# Side-chain swaps in a nanobody designed against an HPt domain

The target is an HPt domain-containing protein from Frigidibacter, possibly a single domain of it: MIASRLSALRIRFLDVLEGRLTEVELLRDRLDMGDRSEESRVESVRAICFAAHKTLGVAATLGFADLGMLSQRVELAATDYLDRREPPTTARMVVALTDDMLDEMALILARAGR

The starting binder is a nanobody (VHH): EVKLVESGGGLVQPGGSLRLSCAASGSTIILYTMGWYRQTPGKQRDLVADISILGRTNYGDSVKGRFTISRDNTKNTVYLQMNSLKPEDTAVYYCYGLTKSGDEYWGQGTQVTVSS

Predicted starting complex, target first:
């Protein structure tokens, strides 16, 4: 049935989300280190952007609307940073928005008993 | 509507300490990121520190190791402990907060002056 399939998809998404949380935490911590090169910061922001993009694409459809909204904000800020758009987005702003996305991931997982 | 109220600013000697507080009041709106920016005359506002609702922190390079941000979600309050203060820390400190939807809220600012 459609309801059973959505429940299975949500369970699978939660499994993916556990791994993504860990991955994004590492990237966020690397981005926060003040002595890293611009190349390293760009690499970390690009990876965070990709993780946010993947999360956005599924989250709202599976009923995680807040995560979808926060992931969109991360993707937009990461893109602005990478494209050097005005007004300038800093790496620290990307960190702050990523932290909001990570918090929502953690809250979703906790509510699901994970 | 959310109102952010800062307190704890003032005059302090170099090497001294201050603790800033910022309380969010007048709303059921939950602020996710809360923190501080600071501004000196003729310069743009710079990030000092912010903290996510679950306690993830982010610091400006010039304050790492000297300043500590914390929050009490039961009081909707964020704190900035400022140790080893330097004349370069002299600025107006603005509390800010972000909602989940990206709405920004700012306090009126509190003056911190580090001088002999």
């Amino acid at each position: 049935m459609i309801a059973s399939r959505l429940s299975a998809l949500r369970i699978r998404f939660l499994d993916v989300l556990e791994g993504r949380l860990t991955e994004v935490e590492l990237l966020r911590d690397r981005l926060d280190m003040g002595d890293r090169s611009e190349e390293s910061r760009v690499e970390s922001v690009r990876a965070i952007c990709f993780a946010a993009h993947k999360t956005l694409g599924v989250a709202a459809t599976l009923g995680f609307a807040d995560l979808g909204m926060l992931s969109q904000r991360v993707e937009l800020a990461a893109t602005d940073y990478l494209d050097r758009r005005e007004p300038p987005t800093t790496a620290r702003m990307v960190v702050a928005l990523t932290d909001d996305m990570l918090d929502e991931m953690a809250l979703i997982l906790a509510r699901a008993g994970r | 509507e959310v109102k952010l109220v800062e307190s704890g600013g003032g005059l302090v000697q170099p090497g001294g300490s201050l603790r800033l507080s910022c309380a969010a009041s007048g709303s059921t709106i939950i602020l996710y990121t809360m923190g501080w920016y600071r501004q000196t005359p003729g310069k743009q506002r710079d990030l000092v520190a912010d903290i996510s609702i679950l306690g993830r922190t982010n610091y400006g390079d010039s304050v790492k190791g000297r300043f500590t941000i914390s929050r009490d979600n039961t009081k909707n309050t964020v704190y900035l402990q400022m140790n080893s203060l330097k004349p370069e820390d002299t600025a107006v400190y603005y509390c800010y907060g972000l909602t989940k939807s990206g709405d920004e809220y700012w306090g009126q600012g509190t003056q911190v002056t580090v001088s002999s």

The site is mostly helical. Target E25, D99, D100 and D103 form an acidic patch that faces the binder's CDR1 and CDR2 loops. Target R92 meets CDR2 and the framework, while target D66 and R73 meet CDR3.

Every structure and binding effect described here is a computational prediction, not a measurement. Numbering is sequential along each chain rather than by an antibody scheme, and residues belong to the binder unless marked as the target's.

## 1. Y32R and L98F

Together, Y32R and L98F are expected to enhance affinity. In CDR1, Y32 rests against target D100, whereas R32 forms a salt bridge with target E104. In CDR3, position 98 only grazes target R73 with either side chain. A positive charge plausibly suits the acidic patch, though the swaps are not tested separately. Both are carried forward into the best design so far.

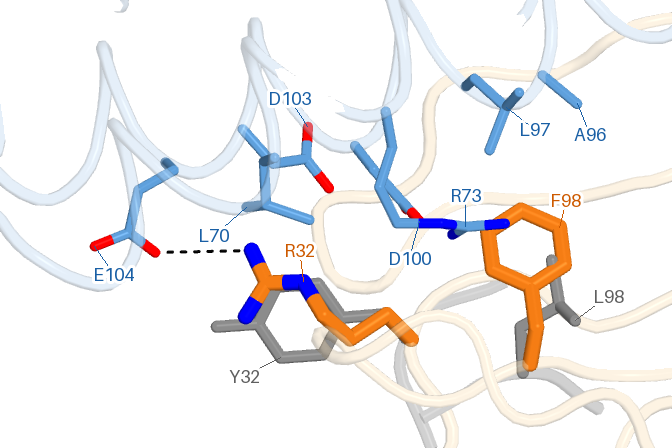
Y32R and L98F near target R73, D100 and E104, with old side chains in gray, new ones in orange and target residues in blue. Only one of the repeated predictions is pictured each time, with dashes for its possible hydrogen bonds; the text counts only contacts that most of the models share.

## 2. L54S and G102S

The calculation strongly disfavors L54S with G102S. In CDR2, S54 keeps the backbone hydrogen bond to target D103 and adds a side-chain one, but gives up leucine's packing against target L107. In CDR3, S102 makes no lasting contact. Hydrogen bonds from N58 and Y59 to target R92 also disappear, so the added polar contact may be poor compensation for the losses.

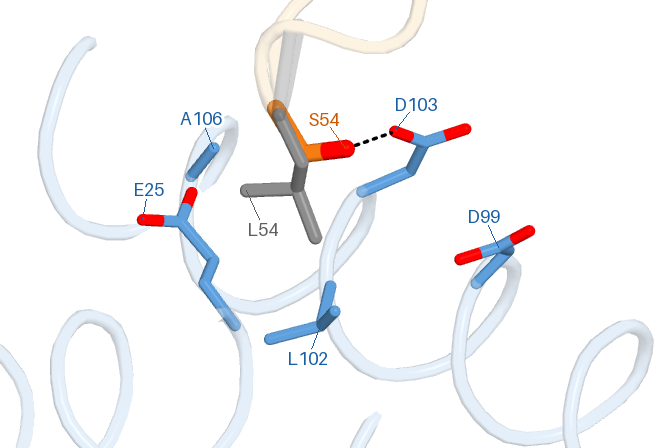
L54S beside target L102 and D103, with the old binder laid onto the new pose.

## 3. R56H and G102D

The variant carrying R56H and G102D comes out far behind in the prediction, with no reliable binding pose. R56 in CDR2 forms salt bridges with target E25 and D103 and lies against target D99 and L102. Histidine, shorter and mostly uncharged, is unlikely to do the same, although the acid replacing G102 may also contribute.

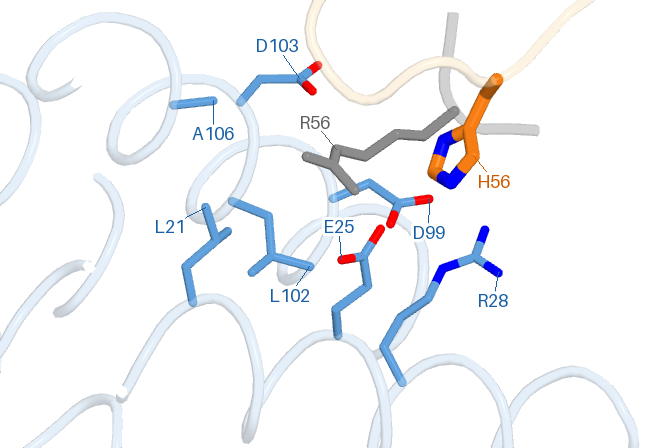
R56H among target E25, D99, L102 and D103.

## 4. R32Y, L54R and F98P

Combining R32Y, L54R and F98P is predicted to be highly deleterious, and the pose becomes uncertain. The swaps remove the charge that pairs with target E104, replace the leucine beside target L107 with a charged residue, and constrain the CDR3 backbone with proline. Any of these could matter.

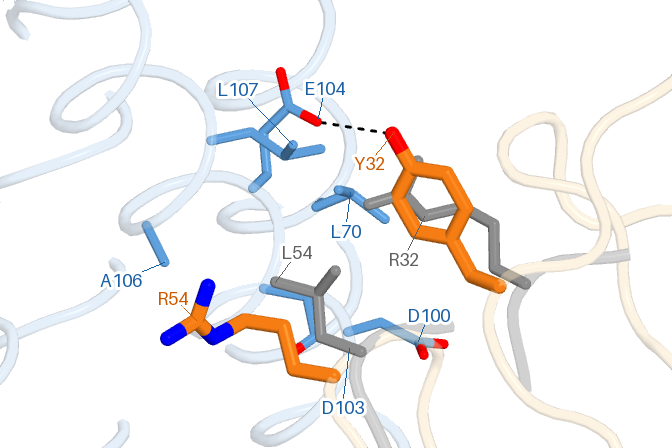
R32Y and L54R near target D103, E104 and L107.

## 5. G102Q

On its own, G102Q is expected to reduce affinity. Glutamine packs against target R73, which glycine only brushes, and I53 gains contact with target D103. These added contacts do not explain the setback, and the best design so far keeps its glycine.

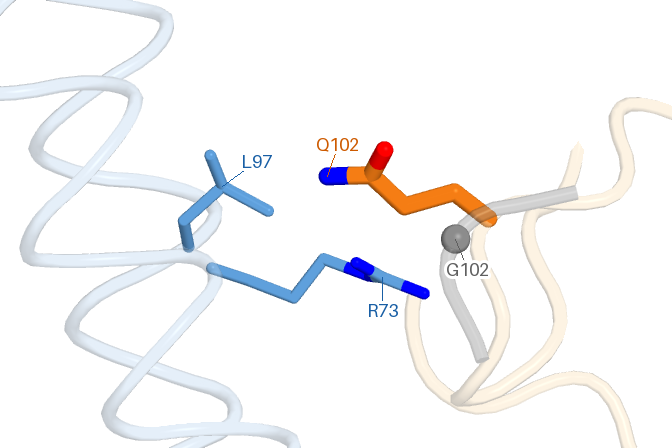
G102Q next to target R73 and L97.

## 6. Y96K and G102D

Y96K with G102D is strongly disfavored by the calculation, which finds no dependable pose. Y96, at the base of CDR3, has no persistent target contact, and G102 has very little. Lost contacts therefore explain little; the two new charges may instead disturb the loop or its surroundings.

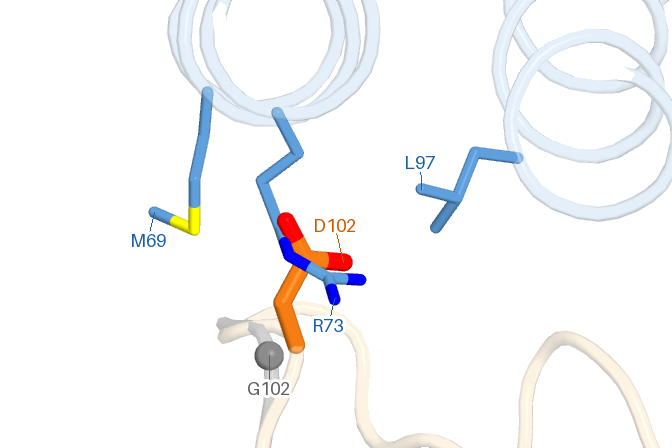
G102D near target M69, R73 and L97, with the variant laid onto the earlier design's pose.

## 7. D50S, S52D and N58D

Three CDR2 swaps, D50S, S52D and N58D, are expected to reduce affinity sharply and leave the pose unresolved. D50 only skims target A96, but S52 hydrogen-bonds to target D103, and N58 hydrogen-bonds to target R92 while resting on target V95. Aspartate at 52 would face another acid, making repulsion one plausible cause.

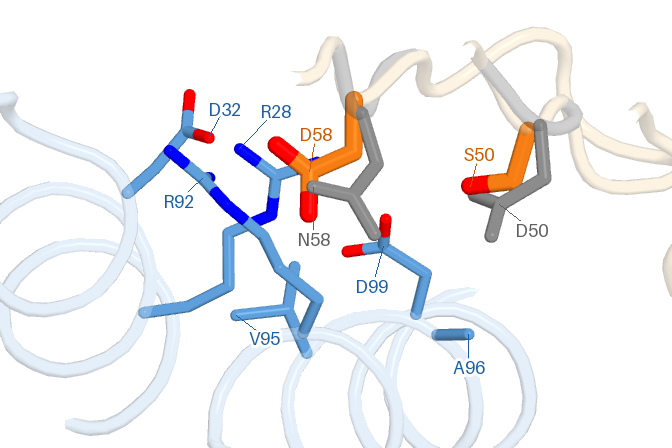
N58D and D50S near target R92, V95, A96 and D99, with the variant laid onto the earlier design's pose.

## 8. L54F and S101D

The prediction puts L54F with S101D far behind. F54 retains leucine's contacts with target D103 and L107 and also reaches target A106. In CDR3, D101 is as loosely associated with target M69 and R73 as serine is. The contacts offer no clear reason for so large a drop.

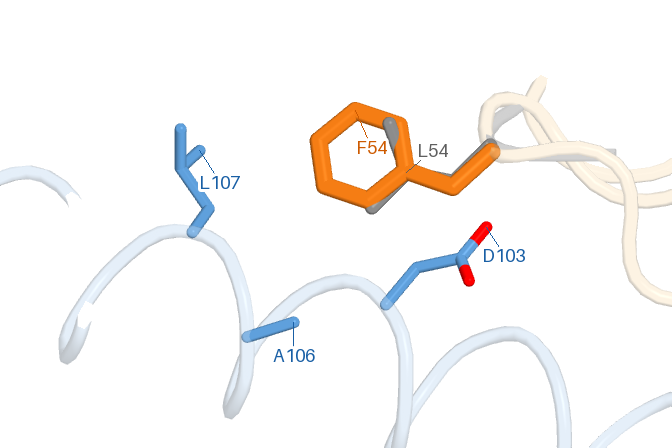
L54F against target D103, A106 and L107.

## 9. I53H and K100Y

I53H and K100Y together are predicted to be strongly deleterious. The CDR2 backbone at 53 still hydrogen-bonds to target D103. In CDR3, Y100 packs against target D66 and L70 but cannot form lysine's salt bridge with target D66. Losing that charge pair may cost something, as may placing a polar ring at 53.

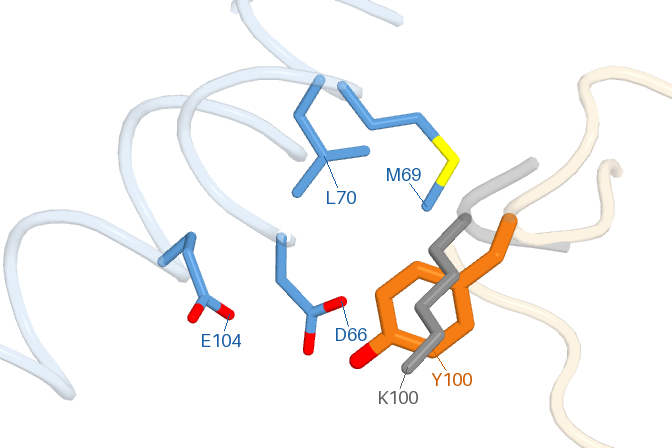
K100Y beside target D66, M69 and L70.

## 10. S52A

The single swap S52A is expected to reduce affinity greatly, and no trustworthy pose remains. Alanine lacks only the hydroxyl through which serine hydrogen-bonds to target D103. With nothing else changed, this is good evidence that the small polar group helps anchor CDR2 in the model.

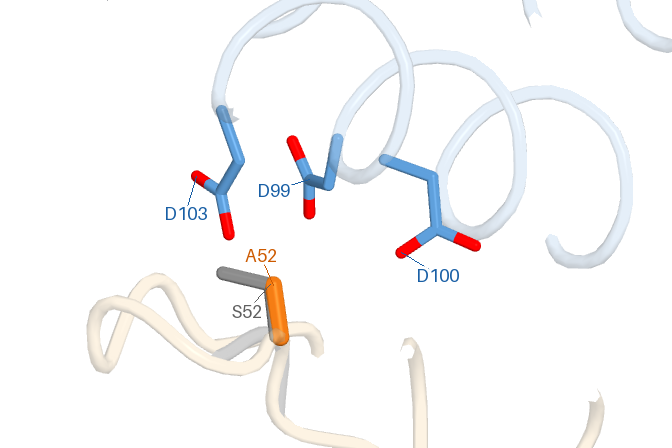
S52A near target D99, D100 and D103, with the variant laid onto the earlier design's pose.

## 11. Y96W

Y96W is predicted to be about neutral. The larger ring just reaches target M93 and A96, where tyrosine has no steady contact. Elsewhere, R32 gains a salt bridge with target D100 as T33 loses its hydrogen bond to that residue, so gains and losses may cancel. The best design so far is unchanged.

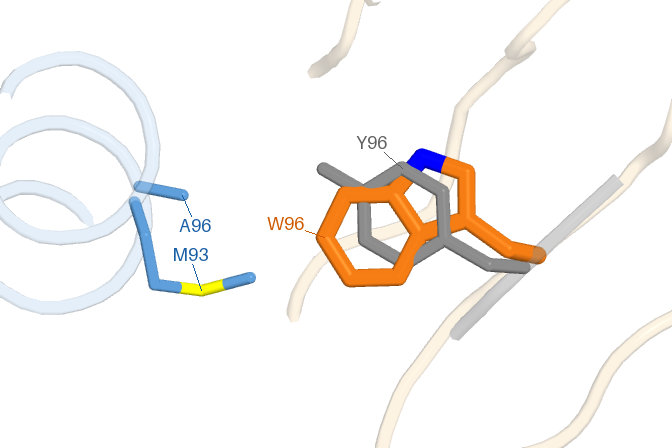
Y96W near target M93 and A96.

## 12. L54Y and N58Y

With L54Y and N58Y, the variant falls far behind in the prediction and has no convincing pose. Tyrosines replace both the leucine against target L107 and the compact amide that hydrogen-bonds to target R92. The rings may be hard to accommodate in such a closely engaged loop.

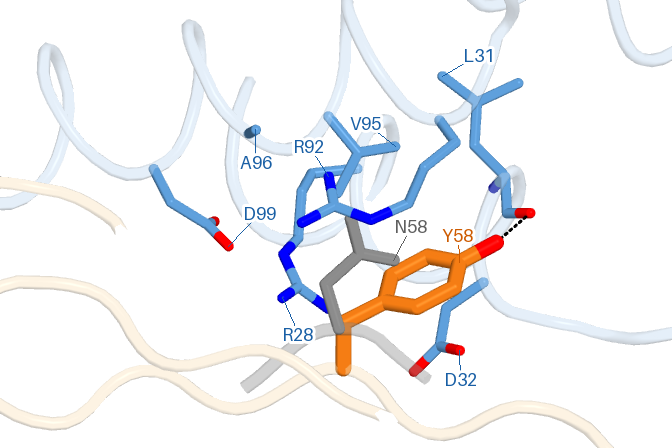
N58Y near target R28, R92 and V95.

## 13. T33Y, L54P and S101R

The calculation heavily disfavors T33Y, L54P and S101R together, and cannot place the binder reliably. T33 in CDR1 hydrogen-bonds to target D100, a role a much longer tyrosine may not fill. Proline at 54 lacks the backbone NH needed to bond to target D103. Arginine at 101 could also be repelled by target R73.

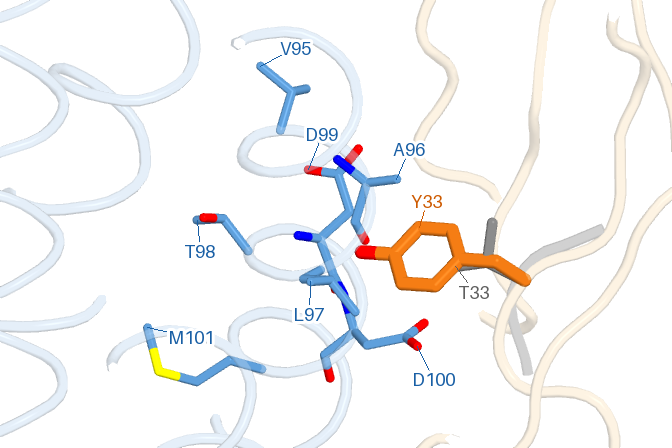
T33Y near target A96, D99 and D100, with the variant laid onto the earlier design's pose.

## 14. R32N, L54T and S101A

A large loss of affinity is expected from R32N, L54T and S101A, again without a secure pose. Asparagine cannot form a salt bridge with target E104, and threonine offers target L107 less hydrophobic surface than leucine does. S101 has little contact to lose, but the three effects cannot be separated.

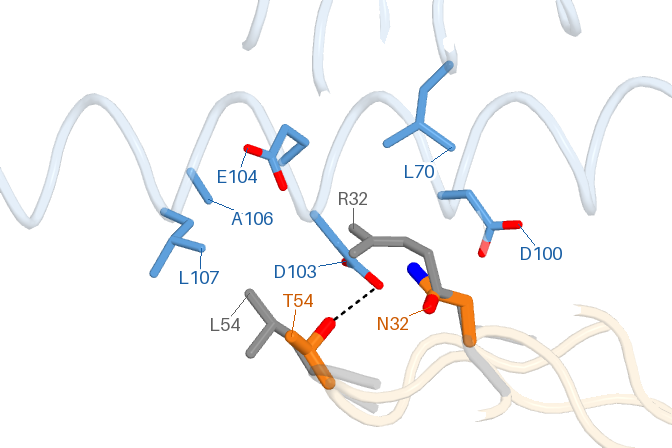
L54T and R32N near target D103, E104 and L107.

## 15. T33Y and R56T

Pairing T33Y with R56T is predicted to be severely deleterious, leaving the binder's placement in doubt. Both swaps alter residues that grip the acidic patch: T33 at target D100, and R56 at target E25 and D103. Threonine, like histidine earlier, probably lacks the reach and charge to stand in for arginine.

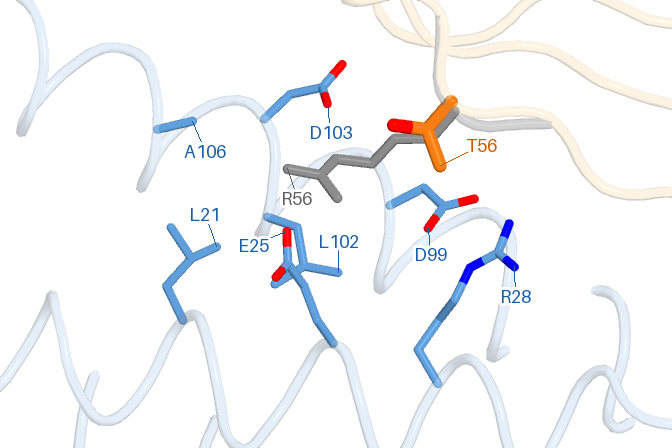
R56T near target E25, D99 and D103, with the variant laid onto the earlier design's pose.

## 16. L31G

L31G comes out ahead in the prediction. Neither residue at this CDR1 position holds a contact with the target. Elsewhere, I53 gains packing against target D103 and K100 loses packing against target D66. The effect appears indirect, perhaps because glycine lets the loop settle differently. The swap joins the best design so far.

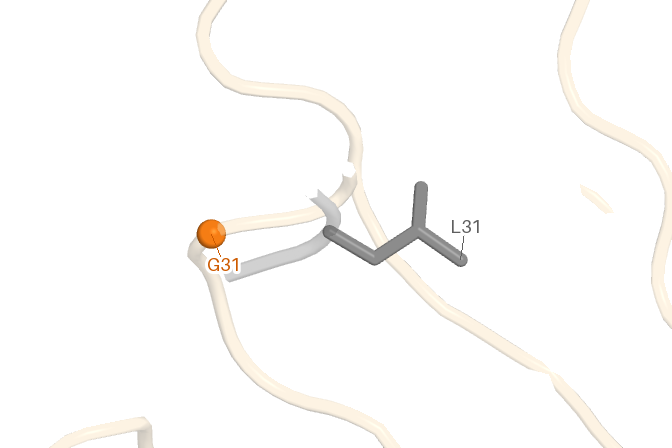
L31G, with no target residue close enough to be drawn.

## 17. I53V, Y96W and G102Q

The combination of I53V, Y96W and G102Q is favored by the calculation, and all three are carried forward. V53 keeps the backbone bond to target D103 but no longer packs against it, and W96 rests on target M93. Q102 now packs against target L70, R73 and L97, with a backbone hydrogen bond to target R73 and a side-chain one to target D100. The salt bridge from R32 to target E104 is lost.

Tested singly before L31G, Y96W is predicted to be neutral and G102Q deleterious. The benefit therefore seems to depend on context, perhaps a different seating of CDR3, and cannot be assigned to one swap.

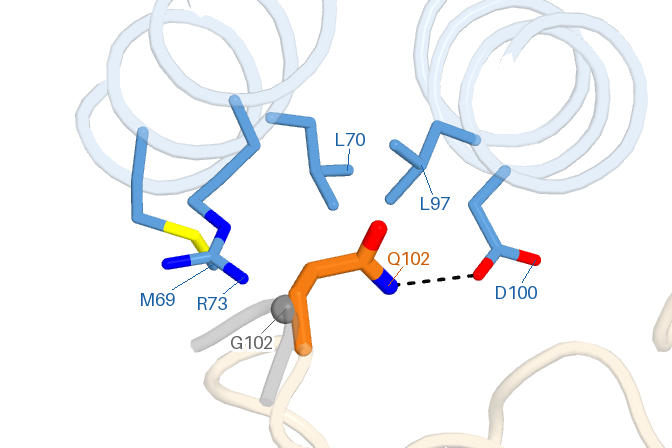
G102Q among target L70, R73, L97 and D100.

## 18. S52F and Y59N

S52F with Y59N is expected to reduce affinity substantially, and yields no credible pose. Phenylalanine removes the hydroxyl that bonds to target D103 and adds considerable bulk. Y59 bonds to target R92 through its backbone, which asparagine could in principle preserve. Given the S52A result, position 52 is the likelier cause.

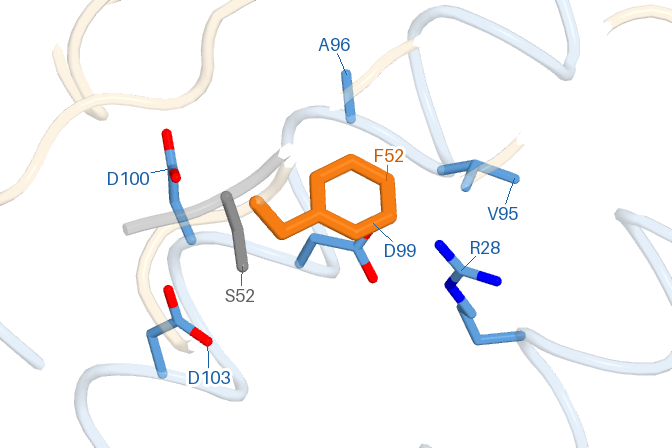
S52F near target D99, D100 and D103, with the variant laid onto the earlier design's pose.

## What this target wants from a binder

The best design overall is variant 17: EVKLVESGGGLVQPGGSLRLSCAASGSTIIGRTMGWYRQTPGKQRDLVADISVLGRTNYGDSVKGRFTISRDNTKNTVYLQMNSLKPEDTAVYYCWGFTKSQDEYWGQGTQVTVSS

It carries L31G, Y32R, I53V, Y96W, L98F and G102Q. It comes out far ahead of the starting design in the prediction, and its interface is modelled with confidence.

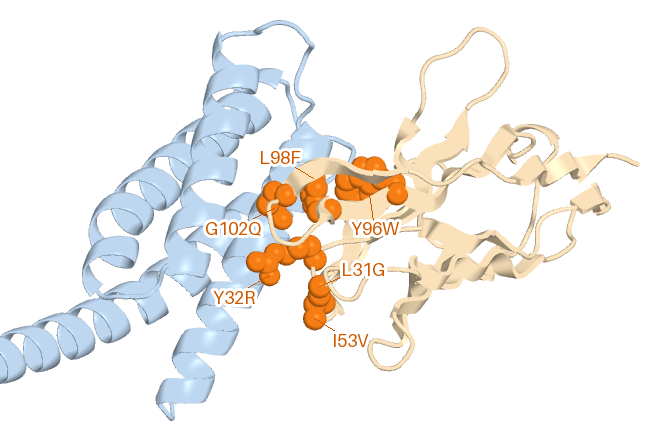
The final complex, with the target in pale blue, the binder in pale orange and side chains that differ from the start as orange spheres.

The predictions favor a CDR2 built around target D103: a small hydroxyl at 52, backbone hydrogen bonds from 53 and 54, and a long, positive arginine at 56 that also reaches target E25. Leucine at 54 covers target L107. N58, the Y59 backbone and framework D61 hold target R92, while T33 bonds to target D100. Only S52 is tested alone, so support for the others comes from contacts and combined swaps.

Around this core, the predictions favor glycine at 31 and, in combination, aromatic rings at 96 and 98 against target M93, with glutamine at 102 between target R73 and D100. R32 ends up packing against target L70 and D100, so its earlier salt bridge appears dispensable.

The calculation argues against removing the hydroxyl at 52 or shortening R56. Every variant that replaces L54, puts tyrosine at 33 or puts aspartate at 102 is also strongly disfavored, though always alongside other swaps. Extra contacts alone are no guarantee: the predictions favor keeping the polar anchors intact and judging CDR3 swaps in the context of their neighbors.